The target was a mannose-specific lectin-like protein, possibly a single domain of it, from a percomorph fish. Its site spanned several strands and adjoining loops, mixing charged and aromatic side chains. The binder was an antibody Fv. Every structure and binding effect described here was predicted by computer, not measured.

Target: MSRNFLSKNDELRRGDYLVSNNKQYKAIFQDDGNFVIYGWKPLWASDTYGSDAVRLCMQADCNLVMYNNCNTPRWSTNSYGPLANMCRLQLTNDGKLVVNKECEEIWSPEKSKGMK

Starting design: VH: EVQLVESGGNLVQPGGSLRLSCEVSGFTISGYYMSWVRQAPGQGLEWLSIIRISGRTYYAESVKDRFTISRPDSKNTLYLQMNSLRAEDTGTYFCARGGNPELGGMDVWGQGTTVTVSS VL: DIQMTQSPSSLSASVGDRVTITCQASQDIMMFLNWYQQKPGKAPKLLIYGASNLQTGVSSKFSGSGSGTHFTLTISSLQPEDIATYYCQQTFDIIYSFGGGTKVEIK

The predicted pose of the binder on its target:
């Protein structure tokens, strides 16, 4: 399976990552709790270092949410809505991270840093 | 006071098995990535295996399915179980702390233990 | 597997010389490269991580640069205690790999 996306109801745990199909970009949910896109340098971060979040979940409401061990949310894209047939977090070959609902982009880092 | 001490290196015949230990002091092993790295006589470093903080394990293709990394709870010790040993497995084996890419490299190493595989 | 090629394989330089060692990756590894020093009979010691970040407690005479596929380690003023073999390591893929090493000697 391609490692450039996270499907609905899947999650990244600390240390897990996505790599763009051209292998030039990497988005890591780090062991320090930060979620960071790397290319030739760090390009974007959720700025959640030091949090107790342990899972980054692509939810069926198309919200991307970090949770701790007690299922308390610590950060999200704030992109929730009605349940969807397809929600996907994707790291593109341009080094962009996007949340897509069906065929429509509903979040990217240019739109917001996310919400703690 | 942070220290890693490898042991268990020995002379073993091809096809044999050996278990290496890395006793850790000065920190809790489960809070760090831990790796095994080997060095054949007169050769360079070869990374073999890593165990993440989560407990997930990864292996170099050369040792996959023959070697098993583990860190049992309450022992503060890293292990490498080596099965189906071959002559090319001869070398000095190091354990090392750290090495998760975004937070740093392998910052503490043991002194190594020597494994010789020969008939 | 990502292949790491170091050059030169060995070099000799005088005390006080500026020494540059290179490391080339078989694919783009971004900034996920570390440098290690290994003195004869000793374990490796981390010098540089993330291509250019100096490890705590390491002399500032060591510096790293580069990204993508081409990386350098520089020793600004070579001293006798710097006689060692130097290794690069990629950590872009979880299947890590080291370069072949560069042996540095004083002539």
């Amino acid at each position: 399976m391609s490692r450039n996306f996270l499907s609905k109801n899947d999650e990244l745990r600390r240390g897990d990552y996505l790599v763009s199909n051209n292998k030039q970009y990497k988005a890591i949910f780090q062991d320090d709790g930060n979620f960071v896109i790397y290319g030739w340098k760090p390009l974007w971060a959720s700025d959640t270092y030091g949090s107790d979040a342990v899972r980054l979940c692509m939810q069926a409401d198309c919200n991307l949410v970090m949770y701790n061990n007690c299922n308390t949310p610590r950060w999200s894209t704030n992109s929730y809505g009605p349940l969807a047939n397809m929600c996907r977090l994707q790291l593109t070959n341009d080094g962009k991270l996007v949340v897509n609902k069906e065929c429509e982009e509903i979040w990217s880092p240019e739109k917001s840093k996310g919400m703690k | 006071e942070v220290q890693l001490v490898e042991s268990g290196g020995n002379l073993v015949q091809p096809g044999g098995s050996l278990r290496l230990s890395c006793e850790v002091s000065g920190f809790t092993i489960s809070g760090y990535y831990m790796s095994w790295v080997r060095q054949a006589p007169g050769q360079g470093l070869e990374w073999l295996s890593i165990i993440r903080i989560s407990g997930r394990t990864y292996y170099a293709e050369s040792v996959k399915d023959r070697f098993t990394i583990s860190r049992p709870d309450s022992k503060n010790t890293l292990y490498l179980q080596m099965n189906s040993l071959r002559a090319e497995d001869t070398g000095t084996y190091f354990c090392a702390r750290g090495g998760n890419p975004e937070l740093g490299g392998m910052d503490v190493w043991g002194q190594g233990t020597t494994v010789t595989v020969s008939s | 597997d990502i292949q790491m090629t170091q050059s030169p394989s060995s070099l000799s330089a005088s005390v006080g010389d500026r020494v540059t060692i290179t490391c080339q990756a078989s694919q783009d590894i971004m900034m996920f490269l570390n440098w290690y020093q290994q003195k004869p009979g000793k374990a490796p010691k981390l010098l540089i991580y993330g291509a250019s970040n100096l490890q705590t407690g390491v002399s500032s005479k060591f510096s790293g640069s580069g990204s993508g596929t081409h990386f350098t380690l520089t020793i600004s003023s070579l001293q006798p205690e710097d006689i060692a073999t130097y290794y690069c390591q990629q950590t872009f893929d979880i299947i890590y790999s080291f370069g072949g090493g560069t042996k540095v000697e004083i002539k």

Numbering runs sequentially along each chain. Binder residues are marked VH or VL, and unmarked residues belong to the target. Initially, VH faced Asp16 and Asp31, while VL covered Gln24 to Ile28 and Tyr38 to Lys41.

## Step 1: VH 52

The VH Arg52Asn variant showed far poorer predicted binding. The arginine had formed a salt bridge with Asp16 and a hydrogen bond to the Gly15 backbone. The variant had no reliable pose, perhaps because asparagine lacks the reach and charge to engage this acidic patch.

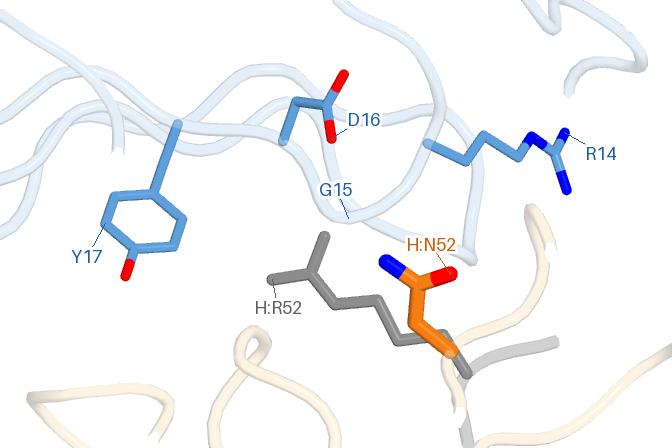
VH Arg52Asn near Gly15 and Asp16, with the old side chain gray, the new one orange and target residues blue. Dashes in these pictures mark polar contacts in a single prediction; the text counts only contacts that most of the models share.

## Step 2: VL 28 and 93

The binder with VL Asp28Glu and VL Asp93Glu was predicted to outbind the running best, and both swaps were kept. One carbon longer, VL Glu28 hydrogen-bonded to Gln24, which the aspartate had only grazed. VL Glu93 made no lasting contact. Elsewhere, VH Arg52 gained a salt bridge with Asp31, and VH Tyr33 let go of that residue. Neither swap could be credited alone.

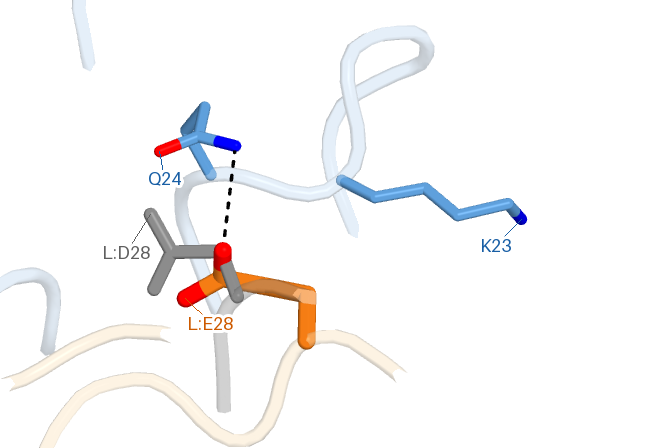
VL Asp28Glu with Lys23 and Gln24.

## Step 3: VH 33

In simulations of the complex, the VH Tyr33Asp variant was predicted to bind less favorably than the running best. The tyrosine had no stable contact at this stage, whereas the aspartate put a negative charge near Asp31. Repulsion between the carboxylates was the likely cost.

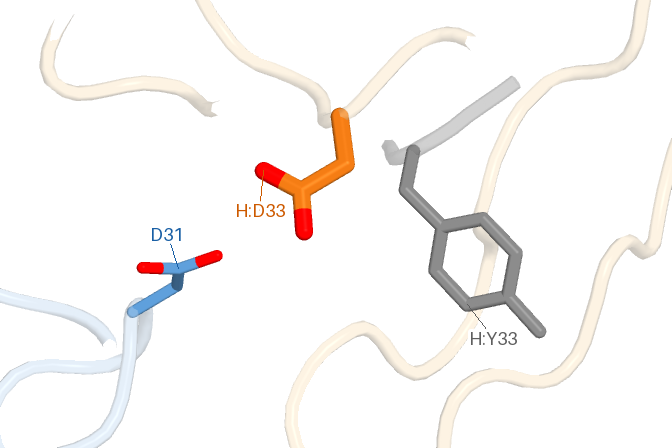
VH Tyr33Asp with Asp31.

## Step 4: VL 28 and 31

Together, VL Glu28Asp and VL Met31Phe were expected to impair binding severely. VL Glu28 had bonded to Gln24, and VL Met31 had lain against Trp40, Lys41 and Pro42. No dependable pose emerged, so the effects of a shorter acid and a rigid ring could not be separated.

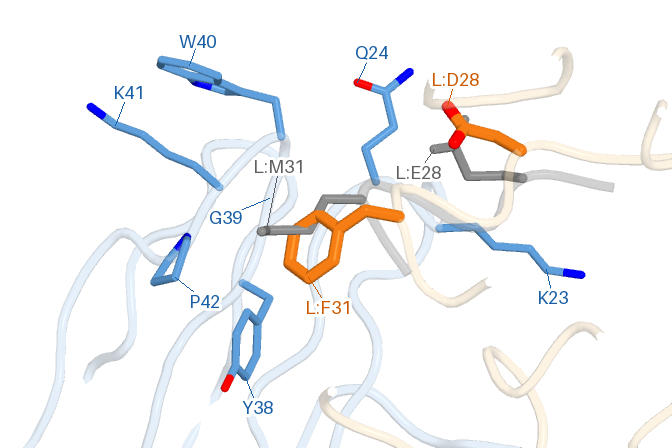
VL Met31Phe and VL Glu28Asp with Gln24, Trp40, Lys41 and Pro42.

## Step 5: VL 32

With VL Phe32Asn in place, predicted binding fell steeply. The phenylalanine had rested against Lys26 and Tyr38, and without it the complex could not be modelled with confidence. A small polar amide presumably could not replace a ring covering the lysine's hydrocarbon stem and the tyrosine.

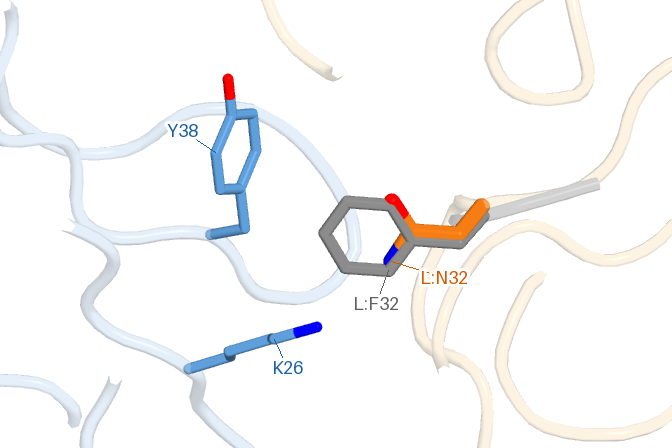
VL Phe32Asn, laid onto the earlier design's pose, with Lys26 and Tyr38.

## Step 6: VH 52 and 102

With VH Arg52Asp and VH Glu102Ala in place, the modelled binder appeared to underperform the running best. The salt bridge to Asp31 vanished, VH Ala102 touched Gln30 where the glutamate had touched Ile28, and the binder shifted. Losing the arginine again was a plausible cause, though the alanine might have contributed.

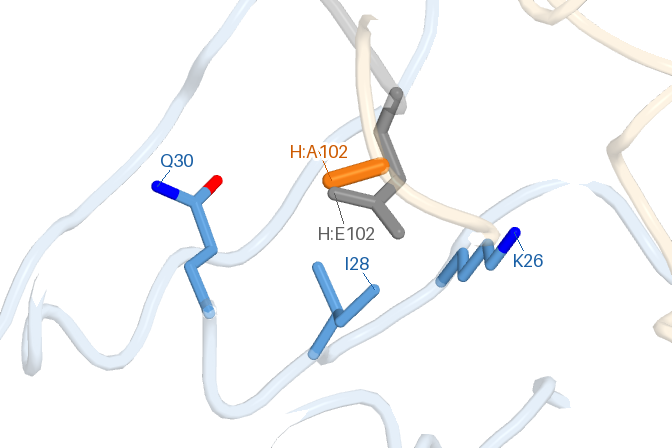
VH Glu102Ala with Lys26, Ile28 and Gln30.

## Step 7: VH 102

The VH Glu102Ile variant showed poorer computed binding. Isoleucine kept the contact with Ile28 and added Gln30 and Tyr38, but VH Leu103 lost Tyr38, and hydrogen bonds from VH Arg56 to the Arg14 backbone and from VL Glu28 to Gln24 disappeared. The branched side chain may have gained its contacts by displacing others.

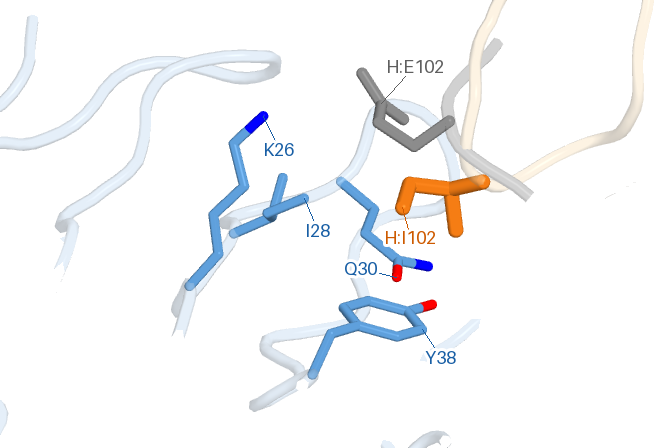
VH Glu102Ile with Ile28, Gln30 and Tyr38.

## Step 8: VL 31

The binder with VL Met31Tyr was predicted to fall far short of the running best. The flexible methionine had fitted along Trp40, Lys41 and Pro42, while tyrosine gave no trustworthy pose. This lone swap suggested that an aromatic ring fitted poorly here, consistent with step 4.

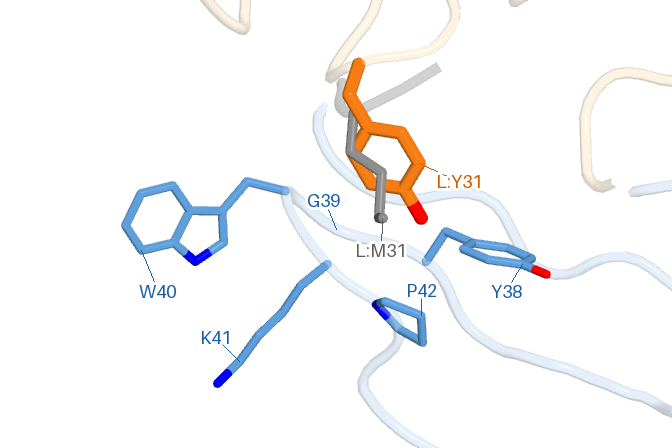
VL Met31Tyr with Trp40, Lys41 and Pro42.

## Step 9: VL 30

In simulations, the VL Met30Ser variant was computed to bind much less favorably than the running best. Methionine had spanned Gln24, Tyr25, Lys26 and Gly39. Serine offered only a hydrogen bond to the Gly39 backbone, and the binder moved, breaking the salt bridge from VH Arg52 to Asp31. One polar bond apparently could not replace broad nonpolar packing.

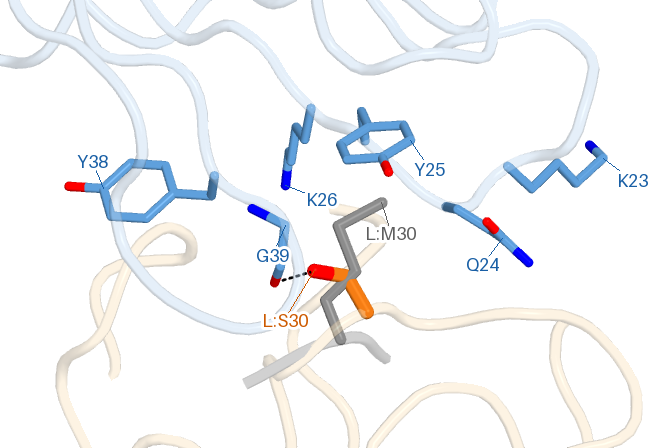
VL Met30Ser with Gln24, Tyr25, Lys26 and Gly39.

## Step 10: VL 30 and 92

VL Met30Phe combined with VL Phe92Trp was predicted to impair binding greatly. Both original residues had pressed against Lys26, and VL Phe92 had also bonded to it through its own backbone. No convincing pose remained. Either larger side chain might have crowded the lysine.

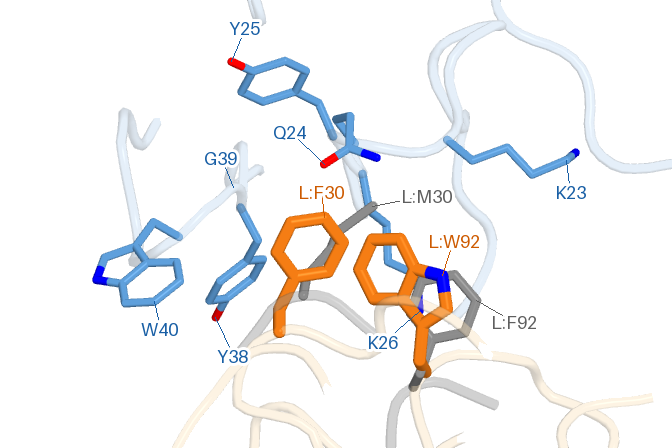
VL Met30Phe and VL Phe92Trp with Gln24, Tyr25, Lys26 and Gly39.

## Step 11: VH 103 and VL 30

With VH Leu103Gly and VL Met30Arg in place, computed binding dropped sharply, and the pose became uncertain. Glycine removed the side chain that had leaned on Tyr38, while arginine brought positive charge to the methionine's place beside Lys26. Either could have been responsible.

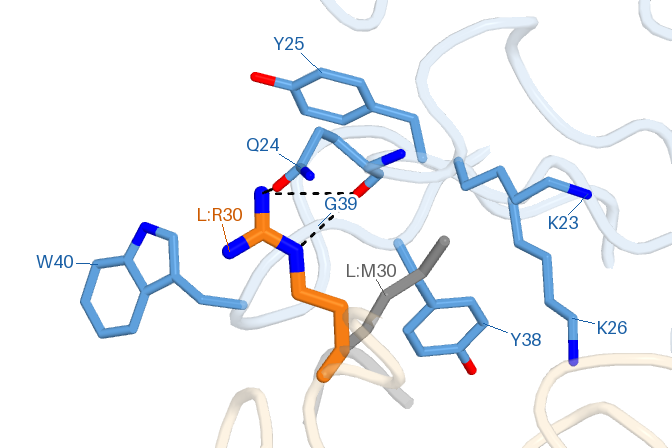
VL Met30Arg with Gln24, Tyr25, Lys26 and Gly39.

## Step 12: VH 102

With VH Glu102Gly in place, the modelled binder appeared to outbind the running best, and the swap was carried forward. Glutamate had packed against Ile28, whereas glycine only brushed Ile28, Gln30 and Tyr38. Meanwhile, VH Tyr33 regained Asp31, and VH Pro101 met Asp32. Since isoleucine had also removed the charge without benefit, the gain more likely came from reduced bulk or a freer backbone.

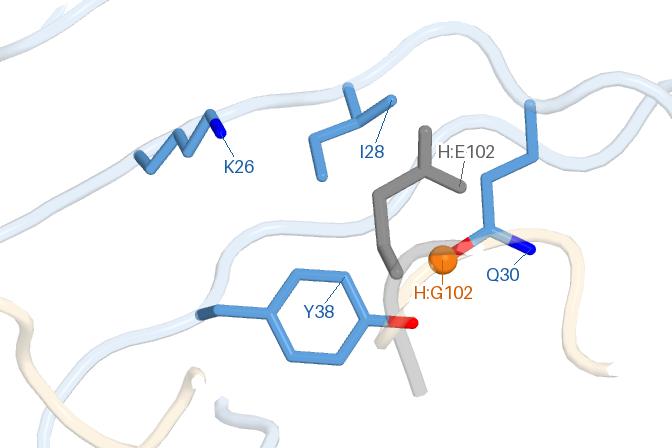
VH Glu102Gly with Ile28, Gln30 and Tyr38.

## Step 13: VH 33

The VH Tyr33Pro variant showed better predicted binding and became the running best. Proline still lay against Asp31 but gave up the hydrogen bond that tyrosine had by then re-formed, and VL Ile94 reached Tyr17. These contacts did not clearly explain the gain, although a compact, uncharged ring may have suited the spot.

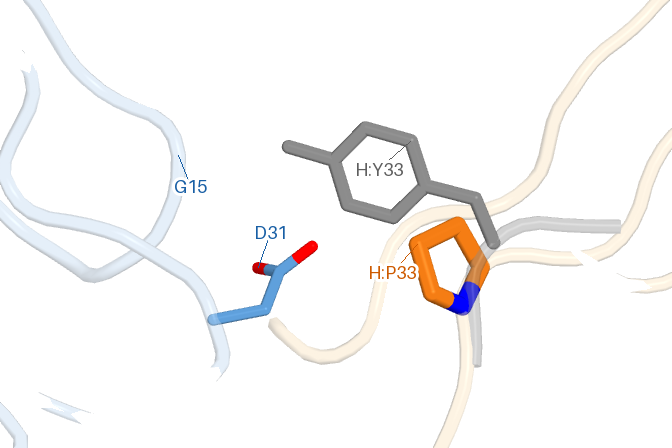
VH Tyr33Pro with Gly15 and Asp31.

## Step 14: VL 31 and 94

The binder with VL Met31Ile and VL Ile94Asn was computed to outbind the running best, so both were retained. VL Ile31 kept the methionine's contacts with Tyr38, Trp40 and Lys41 but not Pro42. VL Asn94 only skimmed Gly15 and Tyr17, loosening the earlier packing on that tyrosine, while VH Ser54 met Arg13. Isoleucine evidently fitted, but neither swap's share of the gain was established.

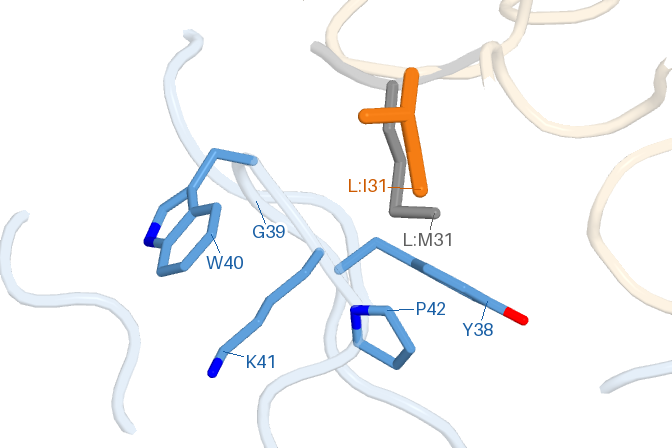
VL Met31Ile with Tyr38, Trp40, Lys41 and Pro42.

## Step 15: VH 33 and VL 31

In simulations, the variant with VH Pro33Thr and VL Ile31Trp was predicted to bind far less favorably than the running best. Threonine traded the proline's packing on Asp31 for a hydrogen bond. Tryptophan touched Gly39 and Trp40 but lost Tyr38 and Lys41, and VL Met30 lost Gly39. The result matched the earlier trouble with rings at VL 31, though the threonine could not be excluded.

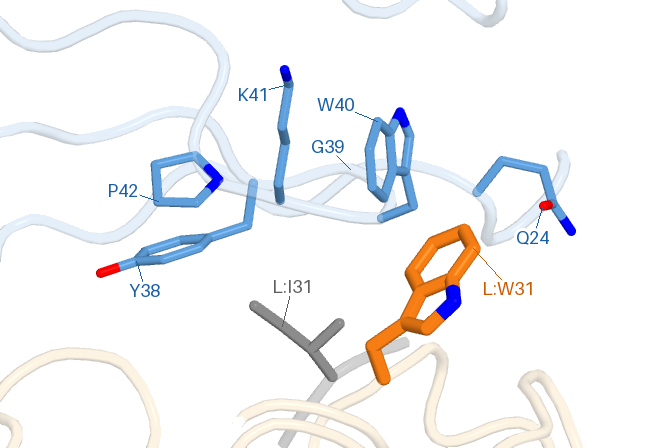
VL Ile31Trp with Tyr38, Gly39, Trp40 and Lys41.

## What the target favored

The best design came from step 14 and was predicted to bind far better than the start, with a confidently modelled interface. It carried VH Tyr33Pro and Glu102Gly, and VL Asp28Glu, Met31Ile, Asp93Glu and Ile94Asn.

Final design: VH: EVQLVESGGNLVQPGGSLRLSCEVSGFTISGYPMSWVRQAPGQGLEWLSIIRISGRTYYAESVKDRFTISRPDSKNTLYLQMNSLRAEDTGTYFCARGGNPGLGGMDVWGQGTTVTVSS VL: DIQMTQSPSSLSASVGDRVTITCQASQEIMIFLNWYQQKPGKAPKLLIYGASNLQTGVSSKFSGSGSGTHFTLTISSLQPEDIATYYCQQTFENIYSFGGGTKVEIK

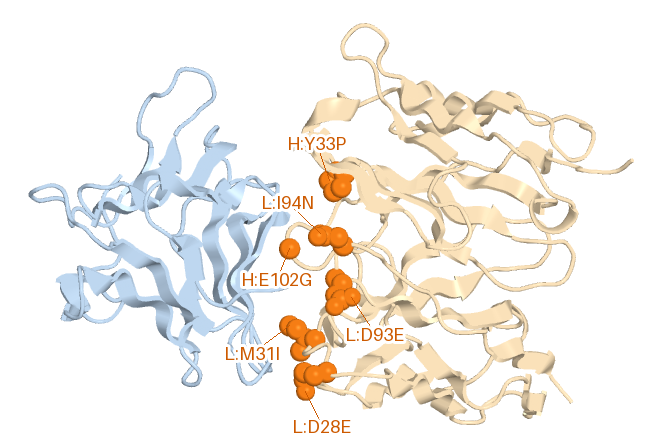
The final complex, with the target pale blue, the binder pale orange and side chains that differ from the start as orange spheres.

On the acidic side, the predictions favored long, positive side chains, with VH Arg52 pairing with Asp31 and VH Arg56 with Asp16, although the latter was never varied and also lay near the like-charged Arg13. They preferred proline at VH 33 beside Asp31, and glycine at VH 102, next to VH Leu103 on Tyr38.

Across Lys26, Tyr38 and their neighbors, they favored fitted nonpolar packing: methionine at VL 30, an aliphatic residue at VL 31, and phenylalanine at VL 32 and, less well tested, VL 92. They argued against losing VH Arg52, placing an acid at VH 33, adding branched bulk at VH 102, putting aromatic rings at VL 31, or using small polar residues at VL 30 and 32.